A nanobody against a winged helix-turn-helix domain

A surface that mixes small apolar groups with charges and exposed backbone poses a double problem: a binder must cover the former while replacing the water it strips from the latter. The site on this winged helix-turn-helix domain-containing protein from Pseudomonadota was such a surface, assembled from helices, strands and loops.

Target sequence: MVNTSRDHPNSGAAQRQRLLHRLRKGPATTIELRRDLDILMPAARVHELRHKHGEPIELVWTEAYTDAGRKHRVGLYLLHSGNGAGS

Starting nanobody: QVQLQESGGGLVQPGGSLRLSCAASGSVSSINLMGWYRQAPGKQREQVATILNSGTLLYADSVKGRFTISRDNAKNTVYLQMNSLKPEDTAVYYCNAYHQVGPGRFKSSWGQGTQVTVSS

Structure prediction before any mutation:
């Protein structure tokens, strides 16, 4: 039995709520959002938060190490105090 | 583990300046970014200034042109130079580090905070 909506709310709205709540506690990589928050497509949820809900979320890039010890670029999101409306 | 120690807060008149320092210790090579957040009474904590390990800088709109974040890699210390201070800048300022604790594992560490009060 795979996870269902009755056991784990994972609608777009639920994902946006978890993402926003998490970003209020500091920056988060796309890896963290997928792994820990069960958000398969964080960029889509951030796009909605920025453009439909006006949240000032910024995407920046960092380096992280993989299991094999190699560096790769990883997206990282921050909620910052901008006055800009995300539209 | 990453430990952060802030210093440099205080009381200043409007238009004045302060410089905050945050020294990082522990697993400092794992740090992806460091920065400053602030929290005024009754308000949510908000991002102020961030410096990535690449050198990329990000500022809140309300502080652009007045605040400057910088880093001394030899000392594992970030600084926040705050000029042209306004009463609206009054808050507890917290240092933040976001760092990798394993493959695919990341964590924020926070300092204890330093009070900045801008009052005539």
């Amino acid at each position: 039995m795979v996870n269902t909506s009755r056991d784990h709310p994972n609608s777009g709205a639920a994902q946006r709520q978890r993402l926003l709540h998490r970003l209020r506690k500091g920056p988060a990589t796309t890896i963290e959002l997928r792994r820990d928050l069960d958000i398969l497509m964080p960029a889509a949820r951030v796009h909605e938060l920025r453009h439909k809900h006006g949240e000032p979320i910024e995407l920046v890039w960092t380096e992280a190490y993989t299991d094999a010890g190699r560096k790769h670029r990883v997206g990282l999101y921050l909620l910052h105090s901008g006055n800009g409306a995300g539209s | 583990q990453v430990q952060l120690q802030e210093s440099g807060g205080g009381l200043v008149q409007p238009g004045g300046s302060l410089r905050l320092s945050c020294a990082a210790s522990g697993s400092v090579s794992s740090i992806n970014l460091m920065g400053w957040y602030r929290q005024a009474p009754g308000k949510q904590r908000e991002q102020v200034a961030t410096i990535l390990n690449s050198g990329t800088l990000l500022y809140a709109d309300s502080v652009k042109g007045r605040f400057t974040i910088s880093r001394d890699n030899a000392k594992n210390t970030v600084y926040l130079q705050m000029n042209s201070l306004k009463p609206e800048d009054t808050a507890v300022y917290y240092c933040n580090a976001y760092h990798q604790v394993g493959p695919g594992r990341f964590k924020s560490s926070w300092g204890q905070g330093t009070q900045v009060t801008v009052s005539s």

All structures and outcomes here were model predictions, and none came from experiment. Residues are numbered sequentially along each chain, without an antibody numbering scheme. Each mutant was built on and compared with the template, the best design to that point. Mutations always refer to the nanobody, whose binding loops are CDR1, CDR2 and CDR3.

The first mutant carried p.Pro103Ser, p.Lys107Thr and p.Ser108Asp in CDR3. Pro103 had lain against target Asp67, its backbone hydrogen-bonded to target Arg35; the other two made little contact. Predicted affinity was lower than the template's. Asp108 gained a salt bridge to target Arg22, but Ser103 lost the backbone bond, perhaps because the loop lacked proline's rigidity.

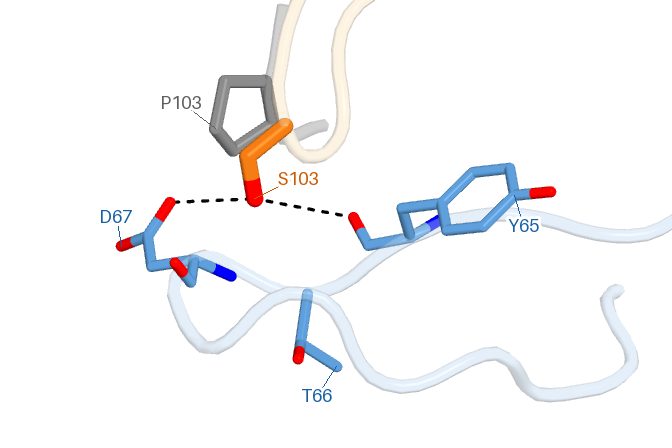
Close-up of p.Pro103Ser, with the old side chain gray, the new one orange and target Tyr65, Thr66 and Asp67 blue. Throughout, dashed lines are the polar contacts of just the one model drawn; the text goes by what most predictions agree on, which may be fewer bonds.

Next came p.Asn32Ser (CDR1) with p.Asn96Asp and p.Tyr98Phe (CDR3). Asn32 had hydrogen-bonded to target Thr62 and the Glu63 backbone, while Asn96 grazed target Pro27. Tyr98 had covered target Pro27, Ala28, Thr29 and Leu76, bonding to Glu32 and the Thr29 backbone. The prediction classed this mutant as affinity-reducing. Ser32 and Phe98 kept some packing but none of those hydrogen bonds, a combined loss that probably mattered.

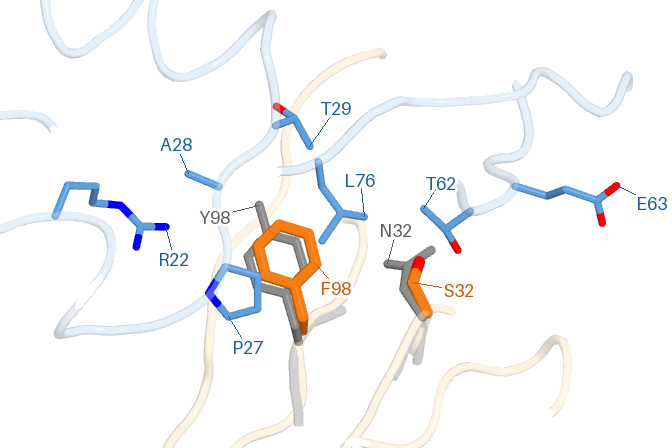
Mutations p.Tyr98Phe and p.Asn32Ser, with target Pro27, Thr29, Thr62 and Glu63.

The pair p.Arg105Gly and p.Phe106Asn replaced an arginine pressed against the like-charged target Arg35 and a ring resting on target Thr29, Ile31 and Ala64. The mutant was modelled to associate far less readily. It could not be placed reliably, although losing two large side chains plausibly undermined CDR3 packing.

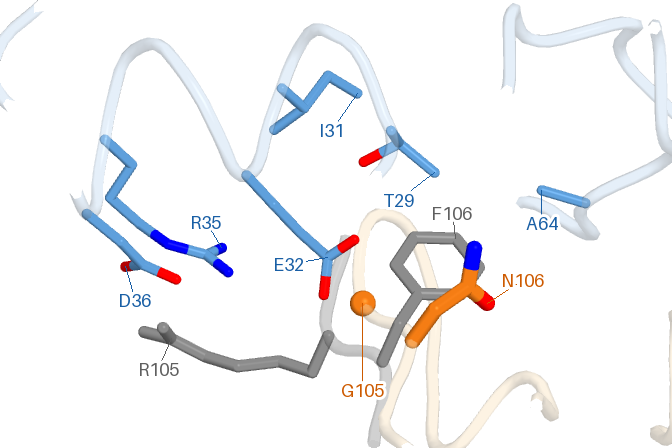
Mutations p.Phe106Asn and p.Arg105Gly, with target Thr29, Ile31, Arg35 and Ala64.

Another mutant combined p.Tyr98Phe with p.Gln100Asn and p.Gly104Ser. Gln100 had reached target Ala64 and hydrogen-bonded to the Tyr65 backbone; the Gly104 backbone had bonded to target Arg35. Weaker binding was computed. Ser104 bonded to the target's Tyr65 backbone instead, but Phe98 lost its polar contacts and Asn100 appeared too short to replace glutamine.

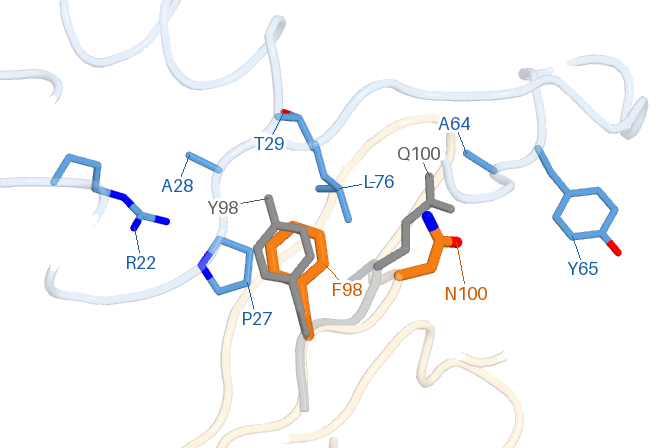
Mutations p.Tyr98Phe and p.Gln100Asn, with target Pro27, Thr29, Ala64 and Tyr65.

With p.Tyr98Trp and p.Pro103Trp, indoles replaced the residues lying on target Pro27 and Asp67, respectively. Predicted affinity fell far below the template's. The nanobody shifted, Trp103 spread over target Ile31 and Ala64 to Thr66, and the hydrogen bonds of both positions disappeared. The added bulk may have disturbed the fit.

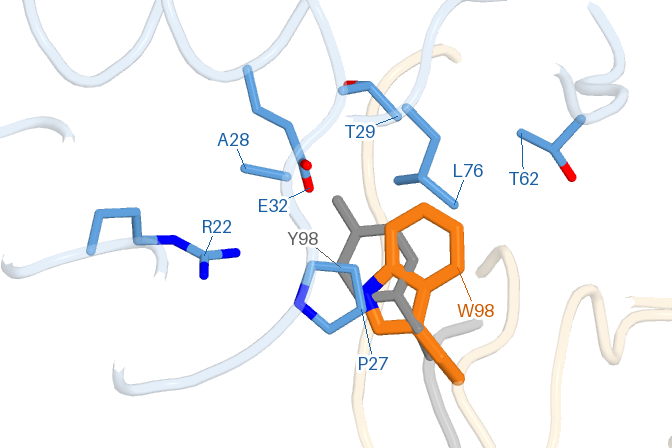
Mutation p.Tyr98Trp, with target Pro27, Thr29, Glu32 and Leu76.

The single mutation p.Gly104Asp added a side chain where only backbone had met target Arg35. It was predicted to be affinity-enhancing, and the mutant became the template. Asp104 kept that bond, packed against target Ile31, and added hydrogen bonds to target His72 and, through its backbone, Tyr65. The short carboxylate probably suited these basic surroundings and helped anchor the loop.

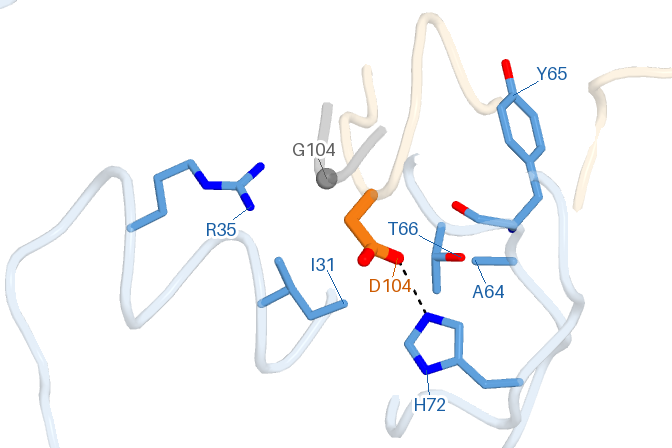
Mutation p.Gly104Asp, with target Ile31, Arg35, Tyr65 and His72.

The pair p.Asn32Tyr and p.Leu58Ala altered the asparagine bonded to target Thr62 and Glu63 and a CDR2 leucine lying on target Glu58 and Leu78. In the model, this mutant associated less readily. The nanobody moved, bringing Tyr32 onto target Pro27 and Ala58 onto target Thr62; forfeiting the earlier contacts was the likely cost.

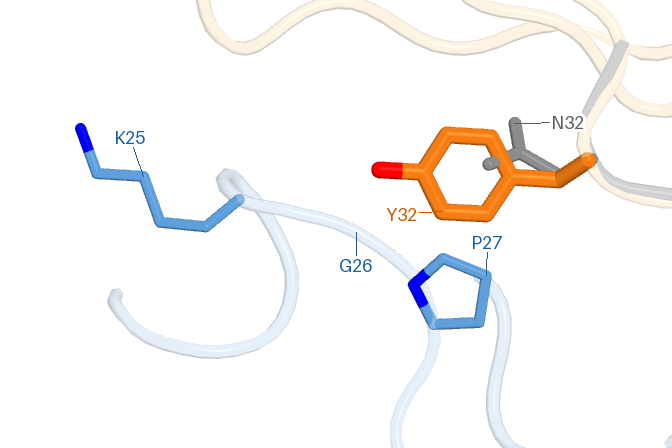
Mutation p.Asn32Tyr, with target Lys25, Gly26 and Pro27 and the old binder laid onto the new pose.

A further mutant joined p.Asn96His, p.Tyr98Phe and p.Phe106Gln, at positions that had skimmed target Pro27, bonded to target Glu32 and covered target Ile31, respectively. Computed binding was essentially unaltered, and the template was kept. Phe98 lost its hydrogen bonds and Gln106 made only light contact. New packing of His96 on target Pro27 may have compensated, but the contacts did not fully explain this tolerance.

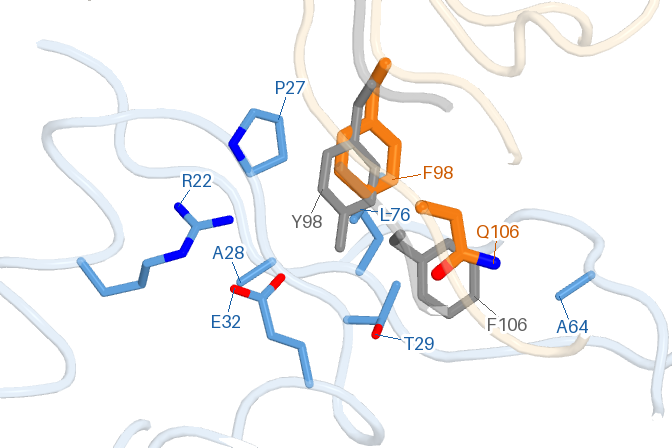
Mutations p.Tyr98Phe and p.Phe106Gln, with target Pro27, Thr29, Glu32 and Ala64.

Alone, p.Phe106Val removed the ring from target Thr29, Ile31 and Ala64. Predicted affinity was much lower. Val106 only brushed the target, and nanobody Tyr98 and Pro103 also lost contacts. A short, branched side chain apparently supported the loop poorly, whereas the longer glutamine had been tolerated alongside other mutations.

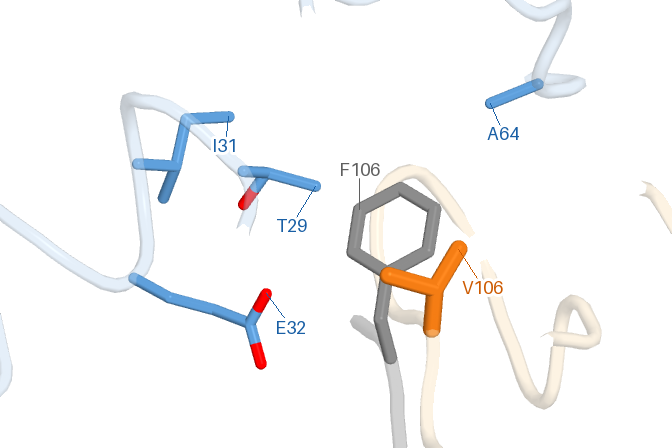
Mutation p.Phe106Val, with target Thr29, Ile31, Glu32 and Ala64.

In CDR2, p.Leu57Ile changed a residue with no persistent target contact, and p.Leu58Val one lying on target Glu58 and Leu78. The pair was classed as affinity-enhancing in the prediction and entered the template. Contacts at both positions were unchanged and offered no explanation, although β-branched residues may have steadied the local strand.

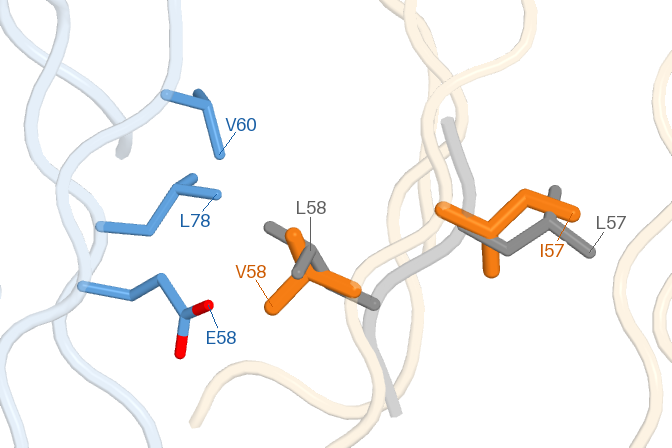
Mutations p.Leu58Val and p.Leu57Ile, with target Glu58, Val60 and Leu78.

Then p.Asn32Tyr and p.Leu33Ser were combined with p.Val58Ala. Asn32 had bonded to target Thr62 and Glu63, Leu33 had covered target Pro27 and Leu76, and Val58 had met target Glu58 and Leu78. The mutant was modelled to associate more readily and became the template. In a shifted pose, Tyr32 packed on target Thr62 and kept the Glu63 backbone bond, Ala58 met target Leu78 and His80, and framework Tyr37 bonded to the target's Lys25 backbone. Tyr32 and Ala58 had fared worse beside Leu33 and Leu57, so the small Ser33 may have made room, though no mutant isolated it.

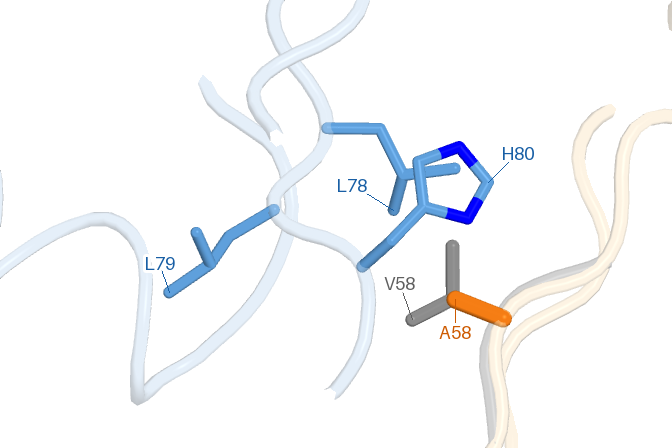
Mutation p.Val58Ala, with target Leu78, Leu79 and His80 and the old binder laid onto the new pose.

The mutation p.Thr50Leu enlarged a CDR2 residue touching target Pro27 and Leu78. Binding was computed to be about the same, and the template stood. Leu50 retained only the Pro27 contact, so its greater hydrophobicity apparently bought no better fit.

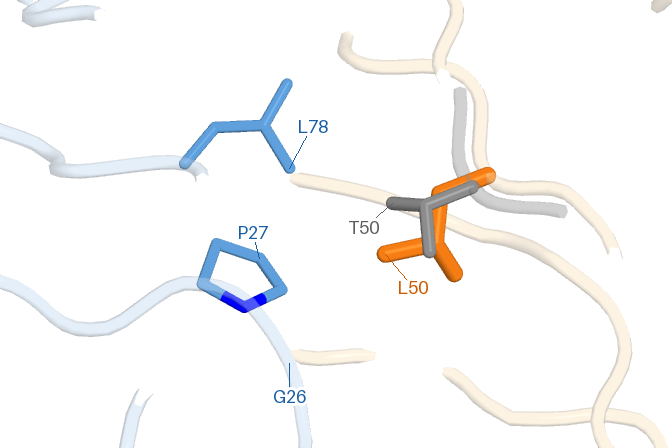
Mutation p.Thr50Leu, with target Gly26, Pro27 and Leu78.

The next mutant carried p.Tyr32Thr, p.Ser54Thr and p.Gln100Arg. Tyr32 and Gln100 had bonded to the target backbone at Glu63 and Tyr65, while Ser54 in CDR2 grazed target Val60. Affinity was predicted to be lower. Thr32 and Arg100 still packed against the target, but both hydrogen bonds were gone, which was the probable cause.

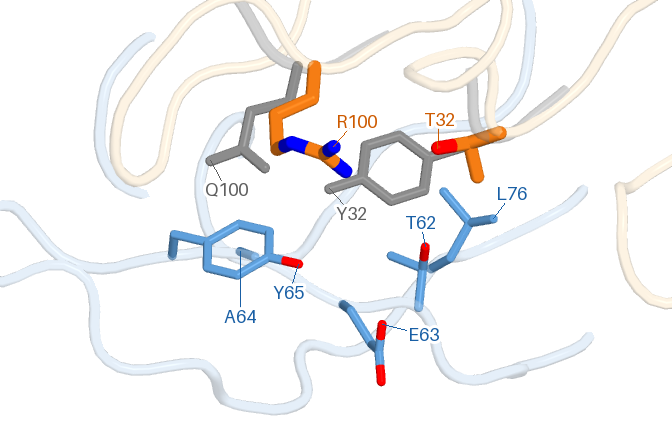
Mutations p.Tyr32Thr and p.Gln100Arg, with target Thr62, Glu63, Tyr65 and Leu76.

The set p.Ser54Gly, p.Gly102Asn and p.Arg105Thr changed two residues lightly touching target Val60 and Tyr65, and the arginine near target Arg35. Its predicted class was strongly affinity-reducing. The like-charge pairing was removed, but nanobody Tyr32 lost its backbone partner and Leu52 and Gln100 lost packing. Moving glycines in and out of the loops may have altered their shapes.

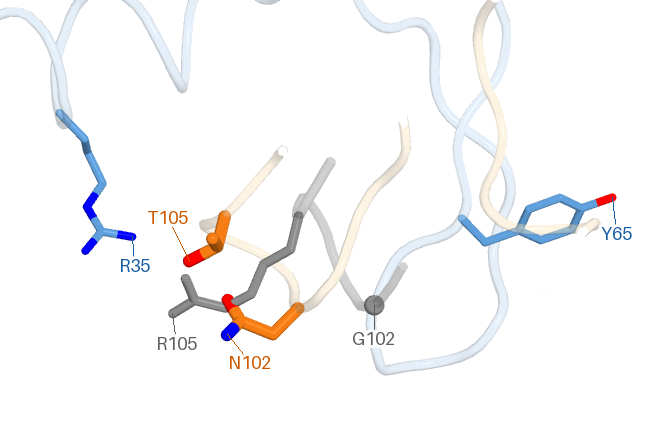
Mutations p.Arg105Thr and p.Gly102Asn, with target Arg35 and Tyr65.

With p.Ser33Asn, p.Tyr98Asn and p.Val101Pro, the broadly packed Tyr98 was replaced together with residues at the edges of target Pro27 and Tyr65. Modelled association was far poorer, and no dependable complex emerged. Loss of the ring was a plausible cause, as was proline's constraint on CDR3.

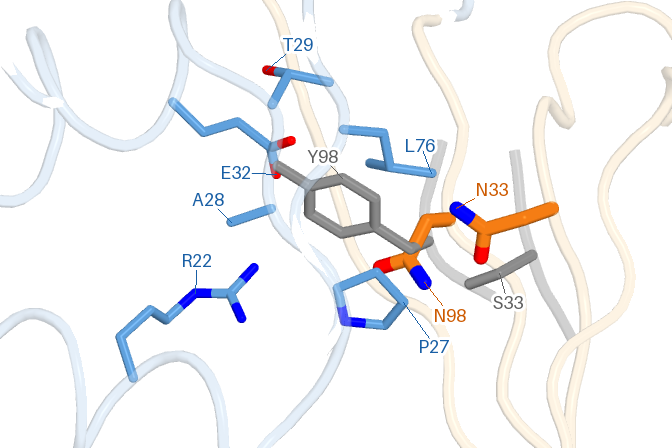
Mutations p.Tyr98Asn and p.Ser33Asn, with target Pro27, Thr29, Glu32 and Leu76.

The pair p.Ser33Lys and p.Gly102Arg put long cations where small residues had skimmed target Pro27 and Tyr65. Much weaker binding was computed. The placement was too uncertain to assign contacts, but crowding or repulsion from the target's basic residues could have contributed.

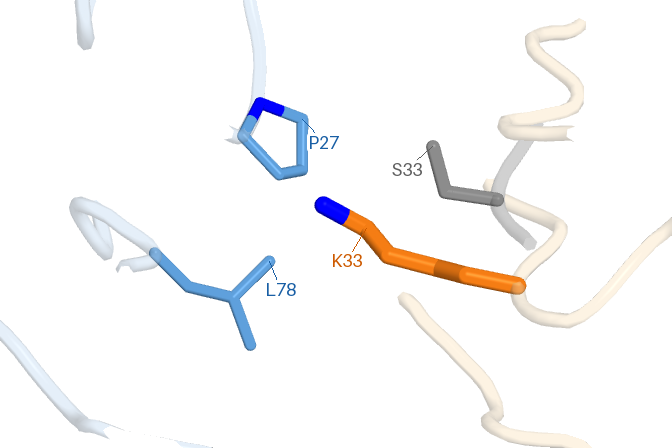
Mutation p.Ser33Lys, with target Pro27 and Leu78.

Another mutant paired p.Leu52Tyr with p.Phe106Val. Leu52 in CDR2 had nestled among target Pro27, Val60, Leu76 and Leu78, and Phe106 had covered target Thr29, Ile31 and Ala64. Predicted affinity was far lower, with no trustworthy pose. Val106 alone had already caused a large fall, so the effect of Tyr52 remained unknown.

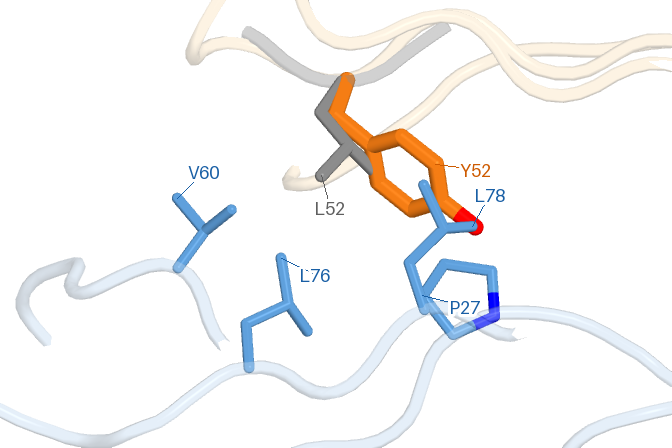
Mutation p.Leu52Tyr, with target Pro27, Val60, Leu76 and Leu78 and the mutant laid onto the earlier design's pose.

The mutations p.Gln100Arg and p.Asp104Gly replaced two residues bonded to the target's Tyr65 backbone, the second also to His72. The prediction rated them strongly affinity-reducing. The nanobody shifted, Arg100 made no lasting contact, and Gly104 kept only the bond to target Arg35. CDR3 had probably lost its anchorage around target Tyr65.

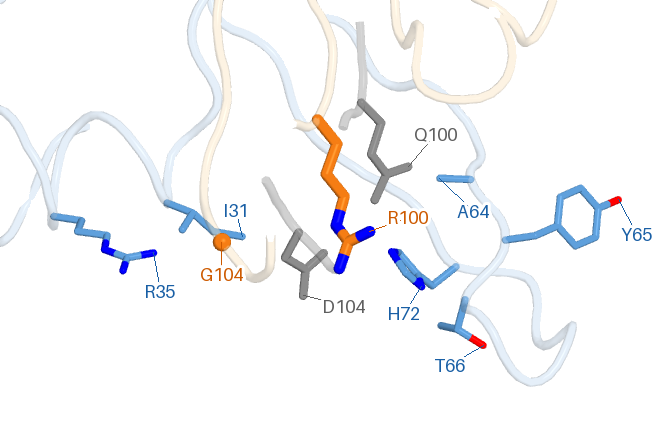
Mutations p.Asp104Gly and p.Gln100Arg, with target Ile31, Arg35, Tyr65 and His72.

The mutation p.Tyr98Arg exchanged the ring spanning target Pro27 to Thr29, Glu32 and Leu76 for a cation. The mutant was predicted to associate less readily. Arg98 formed a salt bridge with target Glu32 but approached target Arg22 and gave up the packing, suggesting that an ion pair could not replace the aromatic surface.

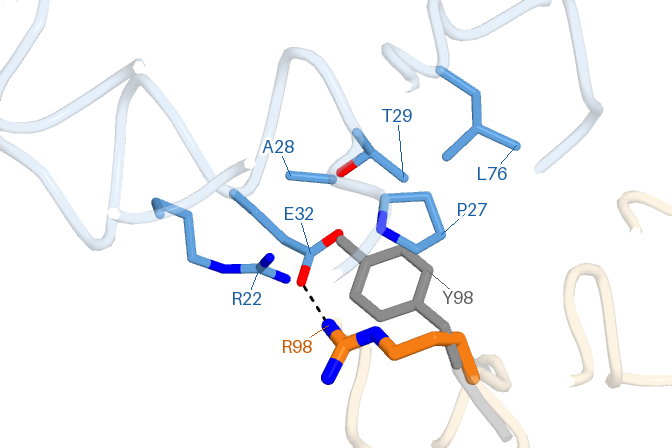
Mutation p.Tyr98Arg, with target Arg22, Pro27, Glu32 and Leu76.

The best design overall carried p.Asn32Tyr, p.Leu33Ser, p.Leu57Ile, p.Leu58Ala and p.Gly104Asp. It was predicted to bind far better than the starting nanobody, through a confidently modelled interface.

Final nanobody: QVQLQESGGGLVQPGGSLRLSCAASGSVSSIYSMGWYRQAPGKQREQVATILNSGTIAYADSVKGRFTISRDNAKNTVYLQMNSLKPEDTAVYYCNAYHQVGPDRFKSSWGQGTQVTVSS

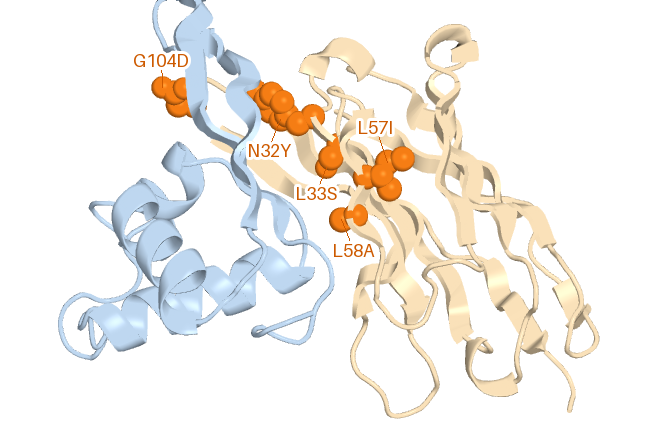
The final complex, with the target pale blue, the nanobody pale orange and side chains that differ from the start as orange spheres.

The predictions favored an interface carried largely by CDR3. Tyr98 covered the target's Pro27 to Thr29 segment and Leu76, and Phe106 lay over target Ile31 and Ala64. Phenylalanine at 98 and glutamine at 106 were tolerated only together with His96. Gln100 had the reach to bond to the target's Tyr65 backbone, and the short, acidic Asp104 engaged target Tyr65 and His72 beside the rigid Pro103. Outside CDR3, Leu52 occupied the apolar patch around target Val60 and Leu78, while Tyr32 was favored in the company of Ser33, Ile57 and Ala58.

The predictions argued most directly against valine at 106 and arginine at 98. Combinations that introduced tryptophans at 98 and 103, placed long cations at 33, 100 or 102, or removed Arg105 also fared poorly. Packing joined to well-placed hydrogen bonds, often to the target backbone, was favored over added bulk or an isolated salt bridge.